# Nanobody substitutions against an HTH luxR-type domain

The target is a bacterial HTH luxR-type domain-containing protein: MSQRMLMTIDDLDKTLIDFVIQEKTNTEMAEKTGYSVGYVKRRLAYLFRLFGVKSKVGLVREIYKFNSY

The starting nanobody, numbered sequentially along its chain, is: QVQLQESGGGLVQAGGSLRLSCAASGTDSTIYLMGWYRQAPGKEREFVATITYGGSTKYADSVKGRFTISRDNAKNTVYLQMNSLKPEDTAVYYCAVKDSRSPGSSYWGQGTQVTVSS

Predicted structure:
Amino acid sequence: MSQRMLMTIDDLDKTLIDFVIQEKTNTEMAEKTGYSVGYVKRRLAYLFRLFGVKSKVGLVREIYKFNSY
Amino acid sequence: QVQLQESGGGLVQAGGSLRLSCAASGTDSTIYLMGWYRQAPGKEREFVATITYGGSTKYADSVKGRFTISRDNAKNTVYLQMNSLKPEDTAVYYCAVKDSRSPGSSYWGQGTQVTVSS
């Protein structure tokens, strides 16, 4: 079993995904969540790795992309 | 693995309403996007609506103002309230979800038939 199968999106991560969709800045995200800008940036980097993307634009595209059935 | 069960489809007259439900099971809290697609005979499957875990929604232009997507995170269930139905809305409606596990796996339901008579 790989360690990646145990990684999950927590409540903060799900909130950050919504903020990225809303085009909020990292500073705005920190203000709304009560976390530091640095912590927000580290969680976003985690999300980028999880979804295999390099940017917020890539994250939004991947979030809404459904695989063929 | 994620299993999806749609319900709420049926036959309705134009101008009527239906509410579709789709319950997701077989997973924890990693579902970050839930949505509805539809496919009419002879056409490609098309986007209807999506909702994120935090409640951000997107709609196809053809259903804006008539359809409302919502979700109950405690039940891992997504709903589609369909008002002011038109014959053009006739299709098989498919529930779809996105899971965070590598690489953001997609899951689809079996579909539920919605038929809108004139």

All structures and changes in binding described here are computed, not measured.

## The CDR loops and the target's Asp18 helix

Within the binder, Y32Q+G54D+K98D greatly decreases predicted affinity for the target, and no reliable pose emerges. In the starting baseline, Tyr32 rests against the target's Ile9, Phe51 and Ile63, the Gly54 backbone hydrogen-bonds to target Asp18, and Lys98 bonds to the backbone of target Glu62 and Lys65. Losing an aromatic ring, placing an acid near Asp18 and reversing a charge could each contribute.

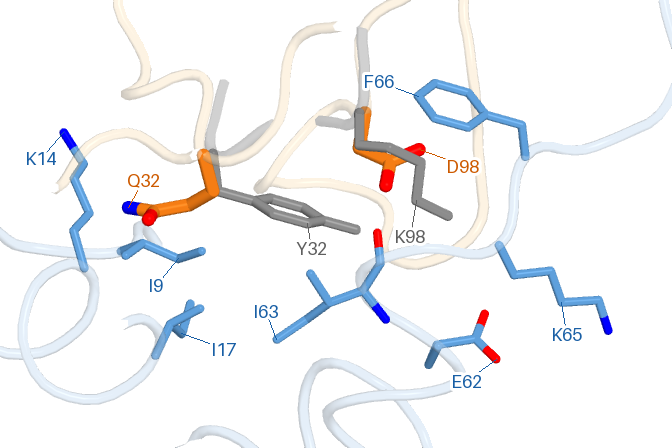
The K98D and Y32Q sites near target Ile9, Glu62, Ile63 and Lys65, with the mutant laid onto the baseline pose, old side chains gray, new ones orange and target residues blue. Throughout, dashed lines are the polar contacts of just the one model drawn; the text counts only contacts that most of the models share.

G54T+G55L+A96G probably leaves the binder binding less tightly, and its position on the target is uncertain. The substitutions replace flexible CDR2 glycines near target Asp18 and remove the Ala96 methyl group that meets target Phe66. Either loop strain or lost packing could be responsible.

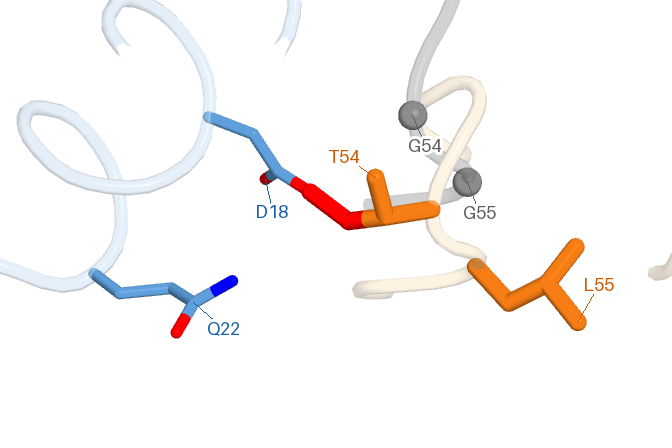
G54T and G55L beside target Asp18 and Gln22.

What Y32D+G54L produces in the model is much weaker binding, with no dependable pose. Leucine adds bulk beside target Asp18, while aspartate puts a charge where Tyr32 covers the target's Ile9, Phe51 and Ile63. Burying a charge on that nonpolar patch is plausibly costly, though neither substitution is tested alone.

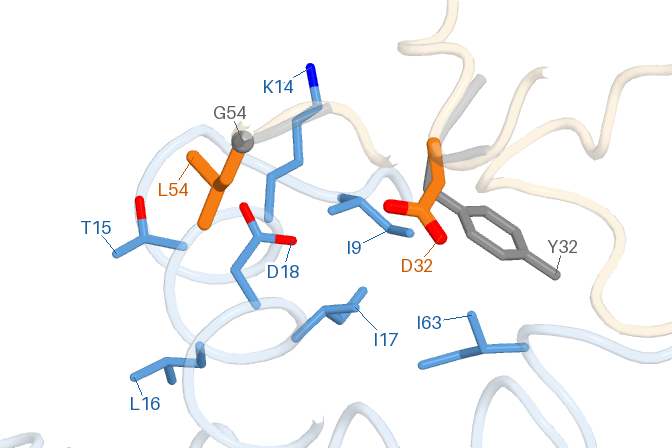
Y32D and G54L, laid onto the baseline pose, near target Ile9, Asp18 and Ile63.

G54E+G55P+S56T is probably a neutral change, so the baseline stays. Glu54 keeps the backbone bond to target Asp18 and adds a hydrogen bond to target Thr15. Pro55, like glycine, only grazes Asp18, whereas Thr56 bonds to it. Binder Tyr32, Leu33 and Ser100 gain contacts while Ser29, Thr30 and Arg45 lose theirs, so the changes may cancel.

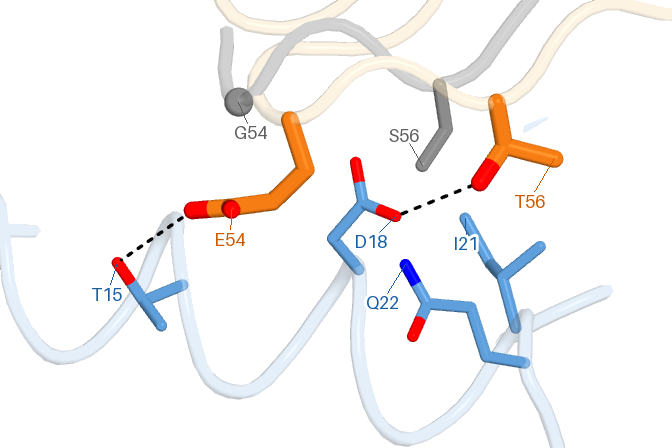
S56T and G54E near target Thr15, Asp18 and Gln22.

Carrying S56T alone, the modelled complex appears more stable than the baseline, and the substitution is kept. Ser56 only brushes target Asp18 and Gln22, but Thr56 hydrogen-bonds to Asp18. Threonine's extra methyl may hold the hydroxyl in a useful orientation. The gain comes despite binder Ser29 and Thr30 losing contact with target Lys14 and Thr8, respectively.

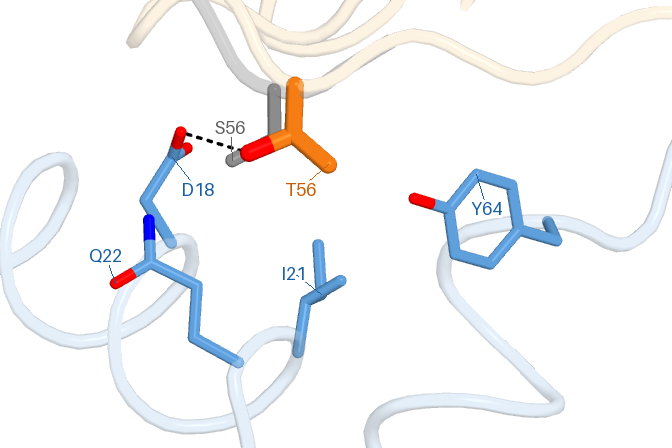
S56T with target Asp18, Ile21, Gln22 and Tyr64.

## Around the target's Tyr64 and Phe66

In terms of predicted binding, G54K+A96P makes the binder far inferior to the baseline, with no settled pose. Lysine might seem to suit target Asp18, but it arrives with a proline replacing the alanine against target Phe66. Proline lacks a backbone NH and may disrupt the strand leading into CDR3, so the lysine cannot be judged separately.

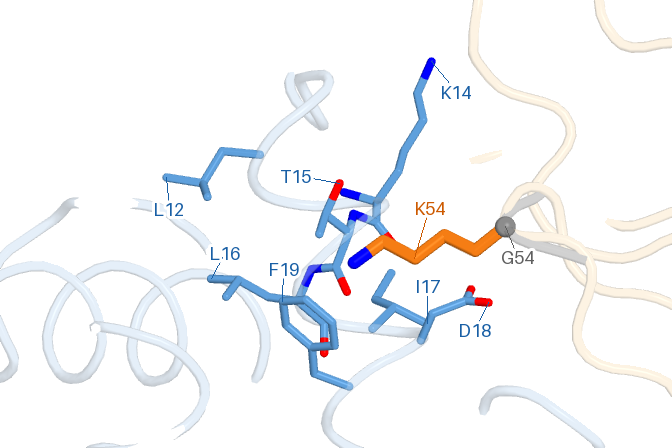
G54K, laid onto the baseline pose, near target Thr15, Asp18 and Phe19.

L33R+K98Q sharply lowers the binder's predicted affinity, and the model cannot place it reliably. Leu33 normally lies against target Tyr64 and Phe66, a nonpolar setting likely to suit arginine poorly. Glutamine also lacks the charge and some of the reach of Lys98, which bonds to the backbone of target Glu62 and Lys65.

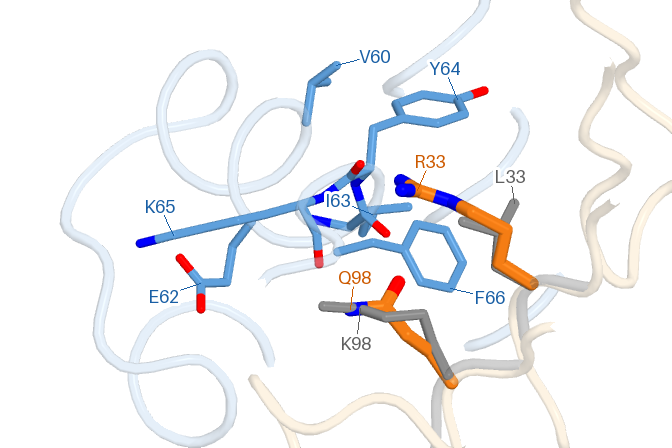
K98Q and L33R, laid onto the baseline pose, near target Glu62, Tyr64, Lys65 and Phe66.

T50V probably leaves the binder holding the target less tightly. Valine swaps a hydroxyl for a methyl and sits against target Tyr64 and Phe66, which Thr50 only skims. Binder Thr30, Tyr37 and Trp108 also gain contacts, but Tyr32 loses target Phe51 and Ile63, and Tyr53 loses target Lys14. Closer local packing seems to come at the expense of the wider fit.

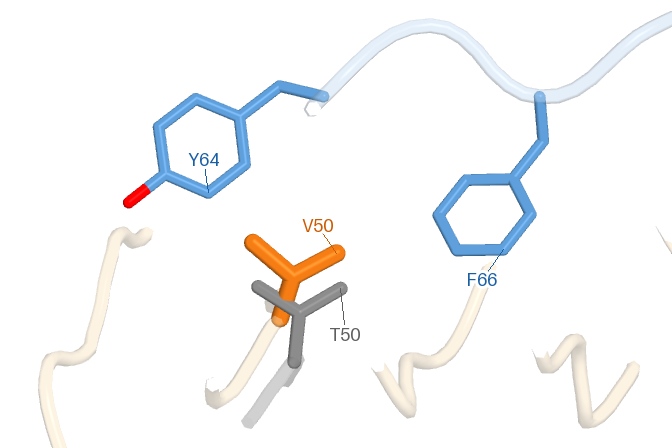
T50V beside target Tyr64 and Phe66.

## CDR2 and the flanks of the interface

What Y53F+G54L yields is tighter predicted binding, and the pair joins the baseline. Phe53 keeps tyrosine's contact with target Lys14 and adds Asp11. Leu54 retains the backbone bond to target Asp18 while laying its side chain over Thr15, Asp18 and Phe19, and binder Thr52 also settles against Asp18. Broader coverage of this helix plausibly explains the pair's gain. With Leu54 accommodated here, Y32D becomes the likelier cause of the earlier Y32D+G54L loss.

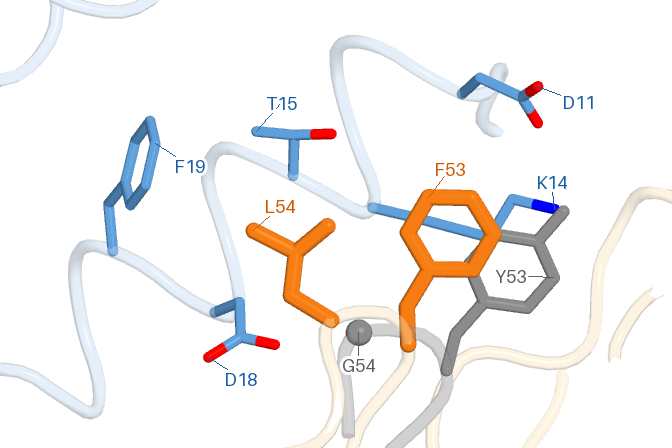
Y53F and G54L along target Asp11, Lys14, Thr15, Asp18 and Phe19.

D28S+S105G probably gives a better binder and is carried forward. Position 28 in CDR1 has no persistent target contact before or after, and Gly105 gives up serine's faint touch on target Asn67. Binder Arg101 newly meets target Thr8. The direct contacts do not explain the gain, though glycine may let CDR3 settle differently.

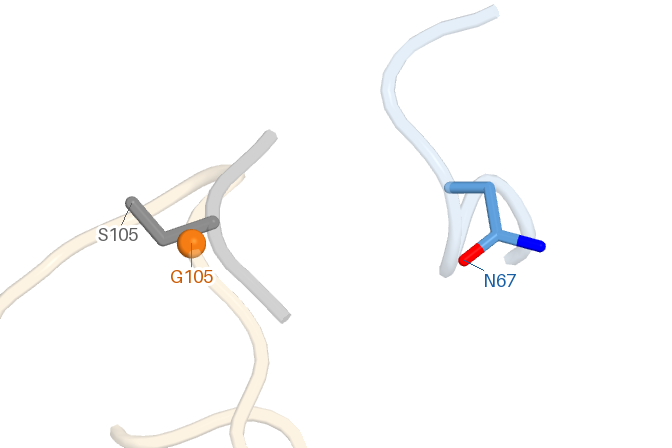
S105G near target Asn67.

With T56R+A96M, the predicted complex appears far less stable than the baseline and has no well-defined pose. Thr56 in the baseline hydrogen-bonds to target Asp18 and Gln22, and Ala96 abuts target Phe66. Both replacements are much longer, so crowding at either site is plausible, even though arginine's charge complements Asp18.

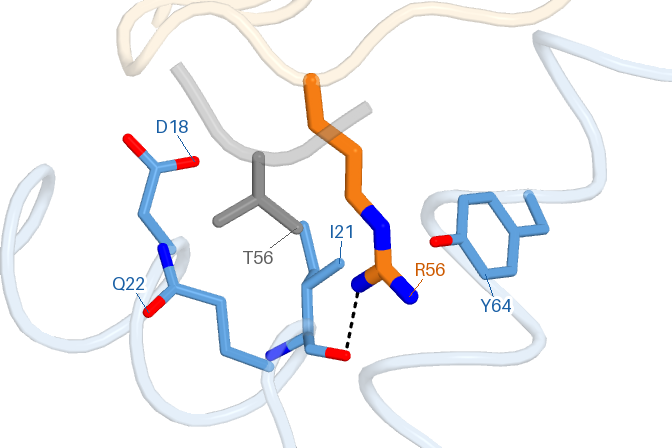
T56R beside target Asp18, Ile21, Gln22 and Tyr64.

## CDR3 and the neighboring loops

For binding the target, K98N presumably makes the binder far inferior to the baseline. Asn98 still touches target Phe66, but it bonds to the backbone of Ile63 in place of Glu62 and Lys65. Binder Tyr32 also loses target Phe51, and Ser100 no longer nestles against target Ile9. This single substitution suggests that lysine's length and positive charge matter, perhaps by capping the exposed carbonyls where the target helix ends.

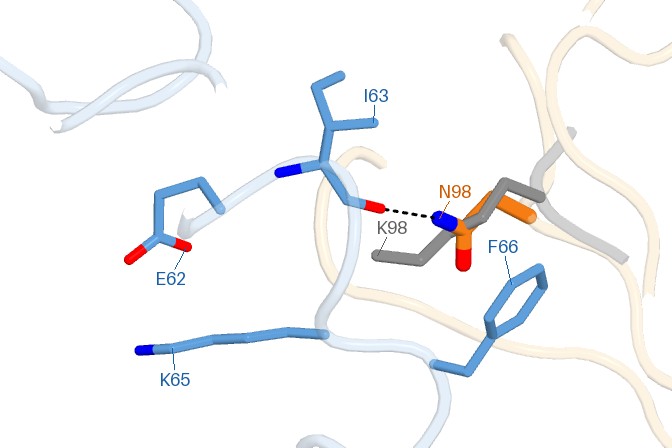
K98N with target Glu62, Ile63, Lys65 and Phe66.

L54I+A96K+G104E greatly reduces the binder's computed affinity, leaving the pose unresolved. Isoleucine branches closer to the backbone than the leucine covering target Thr15, Asp18 and Phe19. Lysine puts a long, charged chain at the alanine's site against target Phe66, and glutamate replaces a CDR3 glycine with no lasting contact. Their effects cannot be separated.

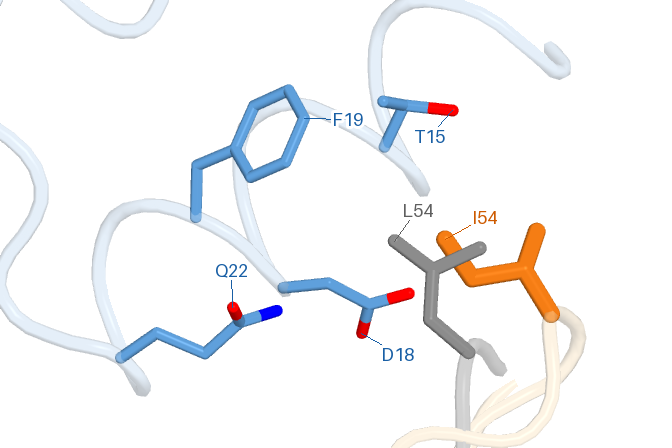
L54I near target Thr15, Asp18, Phe19 and Gln22.

K98F+S100V probably leaves the binder less tightly bound, and the pose shifts. Phe98 keeps the contact with target Phe66 but cannot make lysine's hydrogen bonds. Val100 reaches target Ile9, Phe51 and Ile63, yet loses serine's backbone bond to Ile9. Binder Tyr32 moves from Ile9 and Phe51 to target Asp18, and Leu33 leaves target Tyr64. The added nonpolar contact apparently fails to repay these losses.

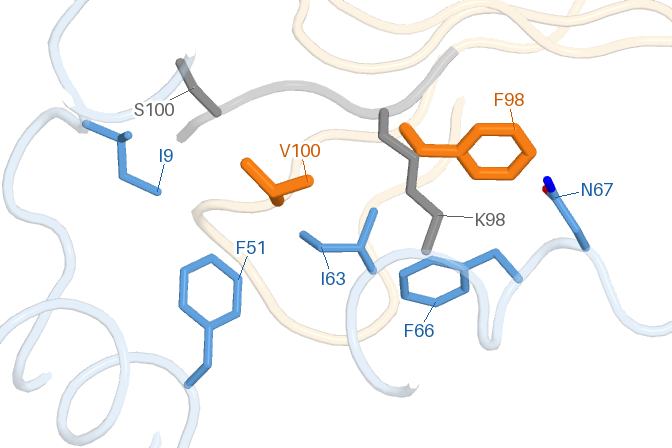
S100V and K98F near target Ile9, Phe51, Ile63 and Phe66, with the baseline binder laid onto the new pose.

The predicted result of L33D+T52A is much weaker binding, without a trustworthy pose. Aspartate brings charge to the place where Leu33 meets target Ile63, Tyr64 and Phe66, and alanine removes the Thr52 hydroxyl that bonds to target Asp18. Either could be costly, and both charged replacements of Leu33 now belong to mutants with large losses.

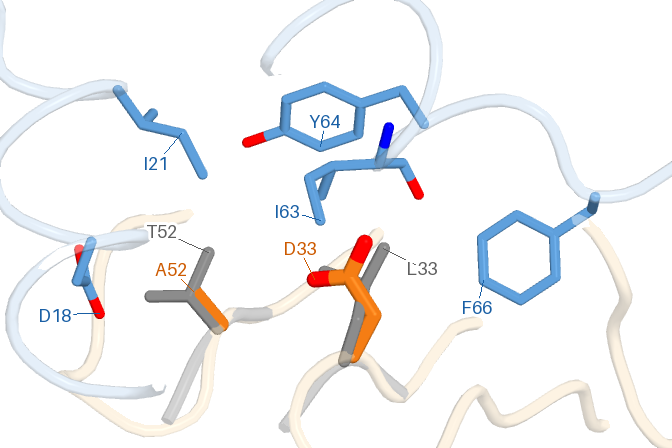
L33D and T52A, laid onto the baseline pose, near target Asp18, Ile63, Tyr64 and Phe66.

L54I+S100P+S106I probably gives a far worse binder, and the model finds no convincing placement. Proline removes the backbone NH at position 100, where the binder's main chain bonds to that of target Ile9. Ile106 adds bulk where serine meets target Phe66, and Ile54 again reshapes the contact with the Asp18 helix. No single substitution can be blamed.

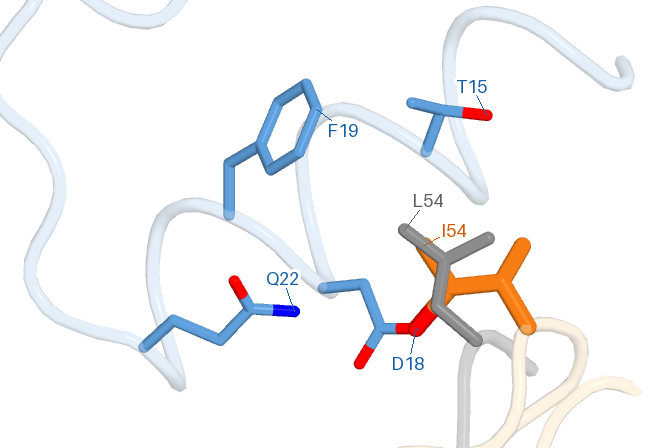
L54I with target Thr15, Asp18, Phe19 and Gln22.

Carrying S28D+T56S, the computed complex appears less stable than the baseline. Both substitutions restore starting residues, and position 28 still makes no regular contact. Ser56 bonds to target Asp18 but loses Gln22, while binder Leu54 slips off target Phe19. This agrees with the earlier gain from S56T alone and suggests that threonine helps seat CDR2.

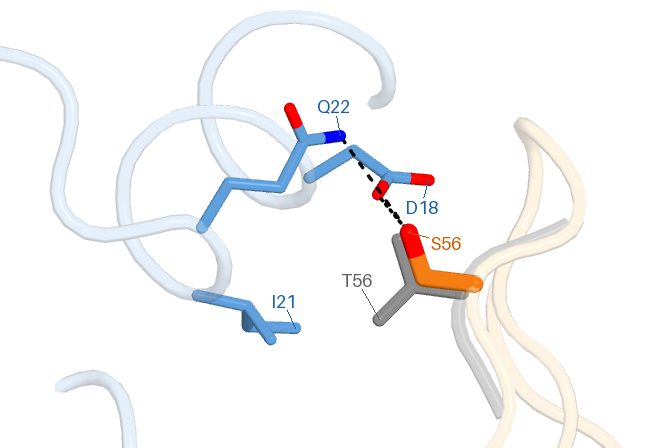
T56S beside target Asp18, Ile21 and Gln22.

In terms of binding, S28D+S100G+G104L presumably makes the binder superior to the baseline, and all three are kept. Asp28 stays clear of the target. Gly100 gives up serine's packing against target Ile9 but preserves the backbone bond. Leu104 reaches target Leu50 and Phe51, where glycine made no steady contact, and binder Pro103 comes to rest on target Thr8 and Ile9. Binder Tyr32 loses Phe51 and Arg101 loses Thr8. The new nonpolar contacts of CDR3 plausibly drive the gain, although no substitution is isolated.

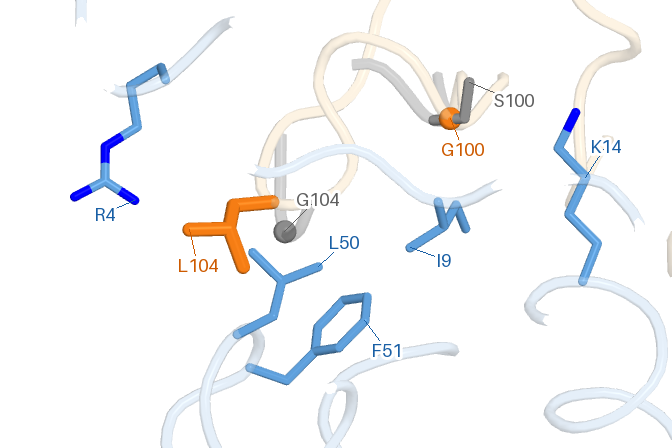
S100G and G104L near target Ile9, Leu50 and Phe51.

## What the target asks of a binder

This last mutant is the best design overall, with a confidently modelled interface and far better predicted binding than the start. It carries Y53F+G54L+S56T+S100G+G104L+S105G, with position 28 back at aspartate.

Its sequence is: QVQLQESGGGLVQAGGSLRLSCAASGTDSTIYLMGWYRQAPGKEREFVATITFLGTTKYADSVKGRFTISRDNAKNTVYLQMNSLKPEDTAVYYCAVKDGRSPLGSYWGQGTQVTVSS

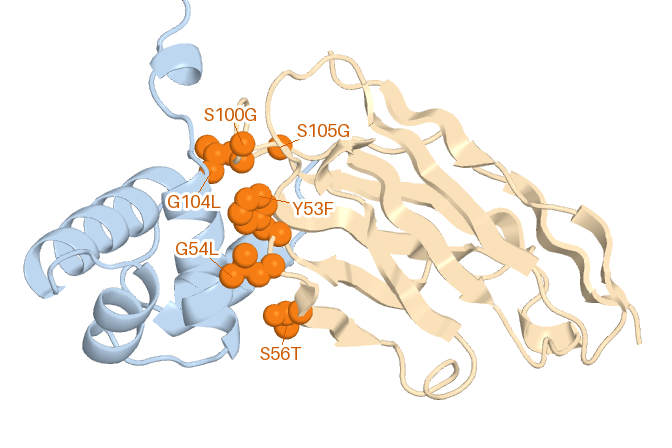
The whole final complex, with the target pale blue, the binder pale orange and side chains that differ from the start as orange spheres.

Along the target's Asp18 helix, the predictions favor hydrogen bonds bordered by nonpolar contact. Binder Thr52, Thr56 and the backbone at position 54 all bond to Asp18, while Phe53 and Leu54 cover the helix from Asp11 to Phe19. Threonine over serine at position 56 is the best-isolated gain.

Around target Ile63, Tyr64 and Phe66, they favor nonpolar Leu33, a small Ala96 and a long, positive Lys98 that reaches the target backbone. Binder Tyr37, Ser106 and Trp108 complete the surround of Phe66. At target Ile9, Leu50 and Phe51, they favor aromatic Tyr32, an intact backbone bond from Gly100, and nonpolar Pro103 and Leu104.

The predictions argue most directly against asparagine at binder position 98 and valine at 50. Every other replacement of Lys98 also fares worse, as do polar or charged residues at 32 and 33, each replacement of Ala96, isoleucine at 54, and valine or proline at 100, though all are seen only in combinations. Added nonpolar contact appears to pay when it extends the interface while preserving the hydrogen bonds to target Asp18 and the target backbone.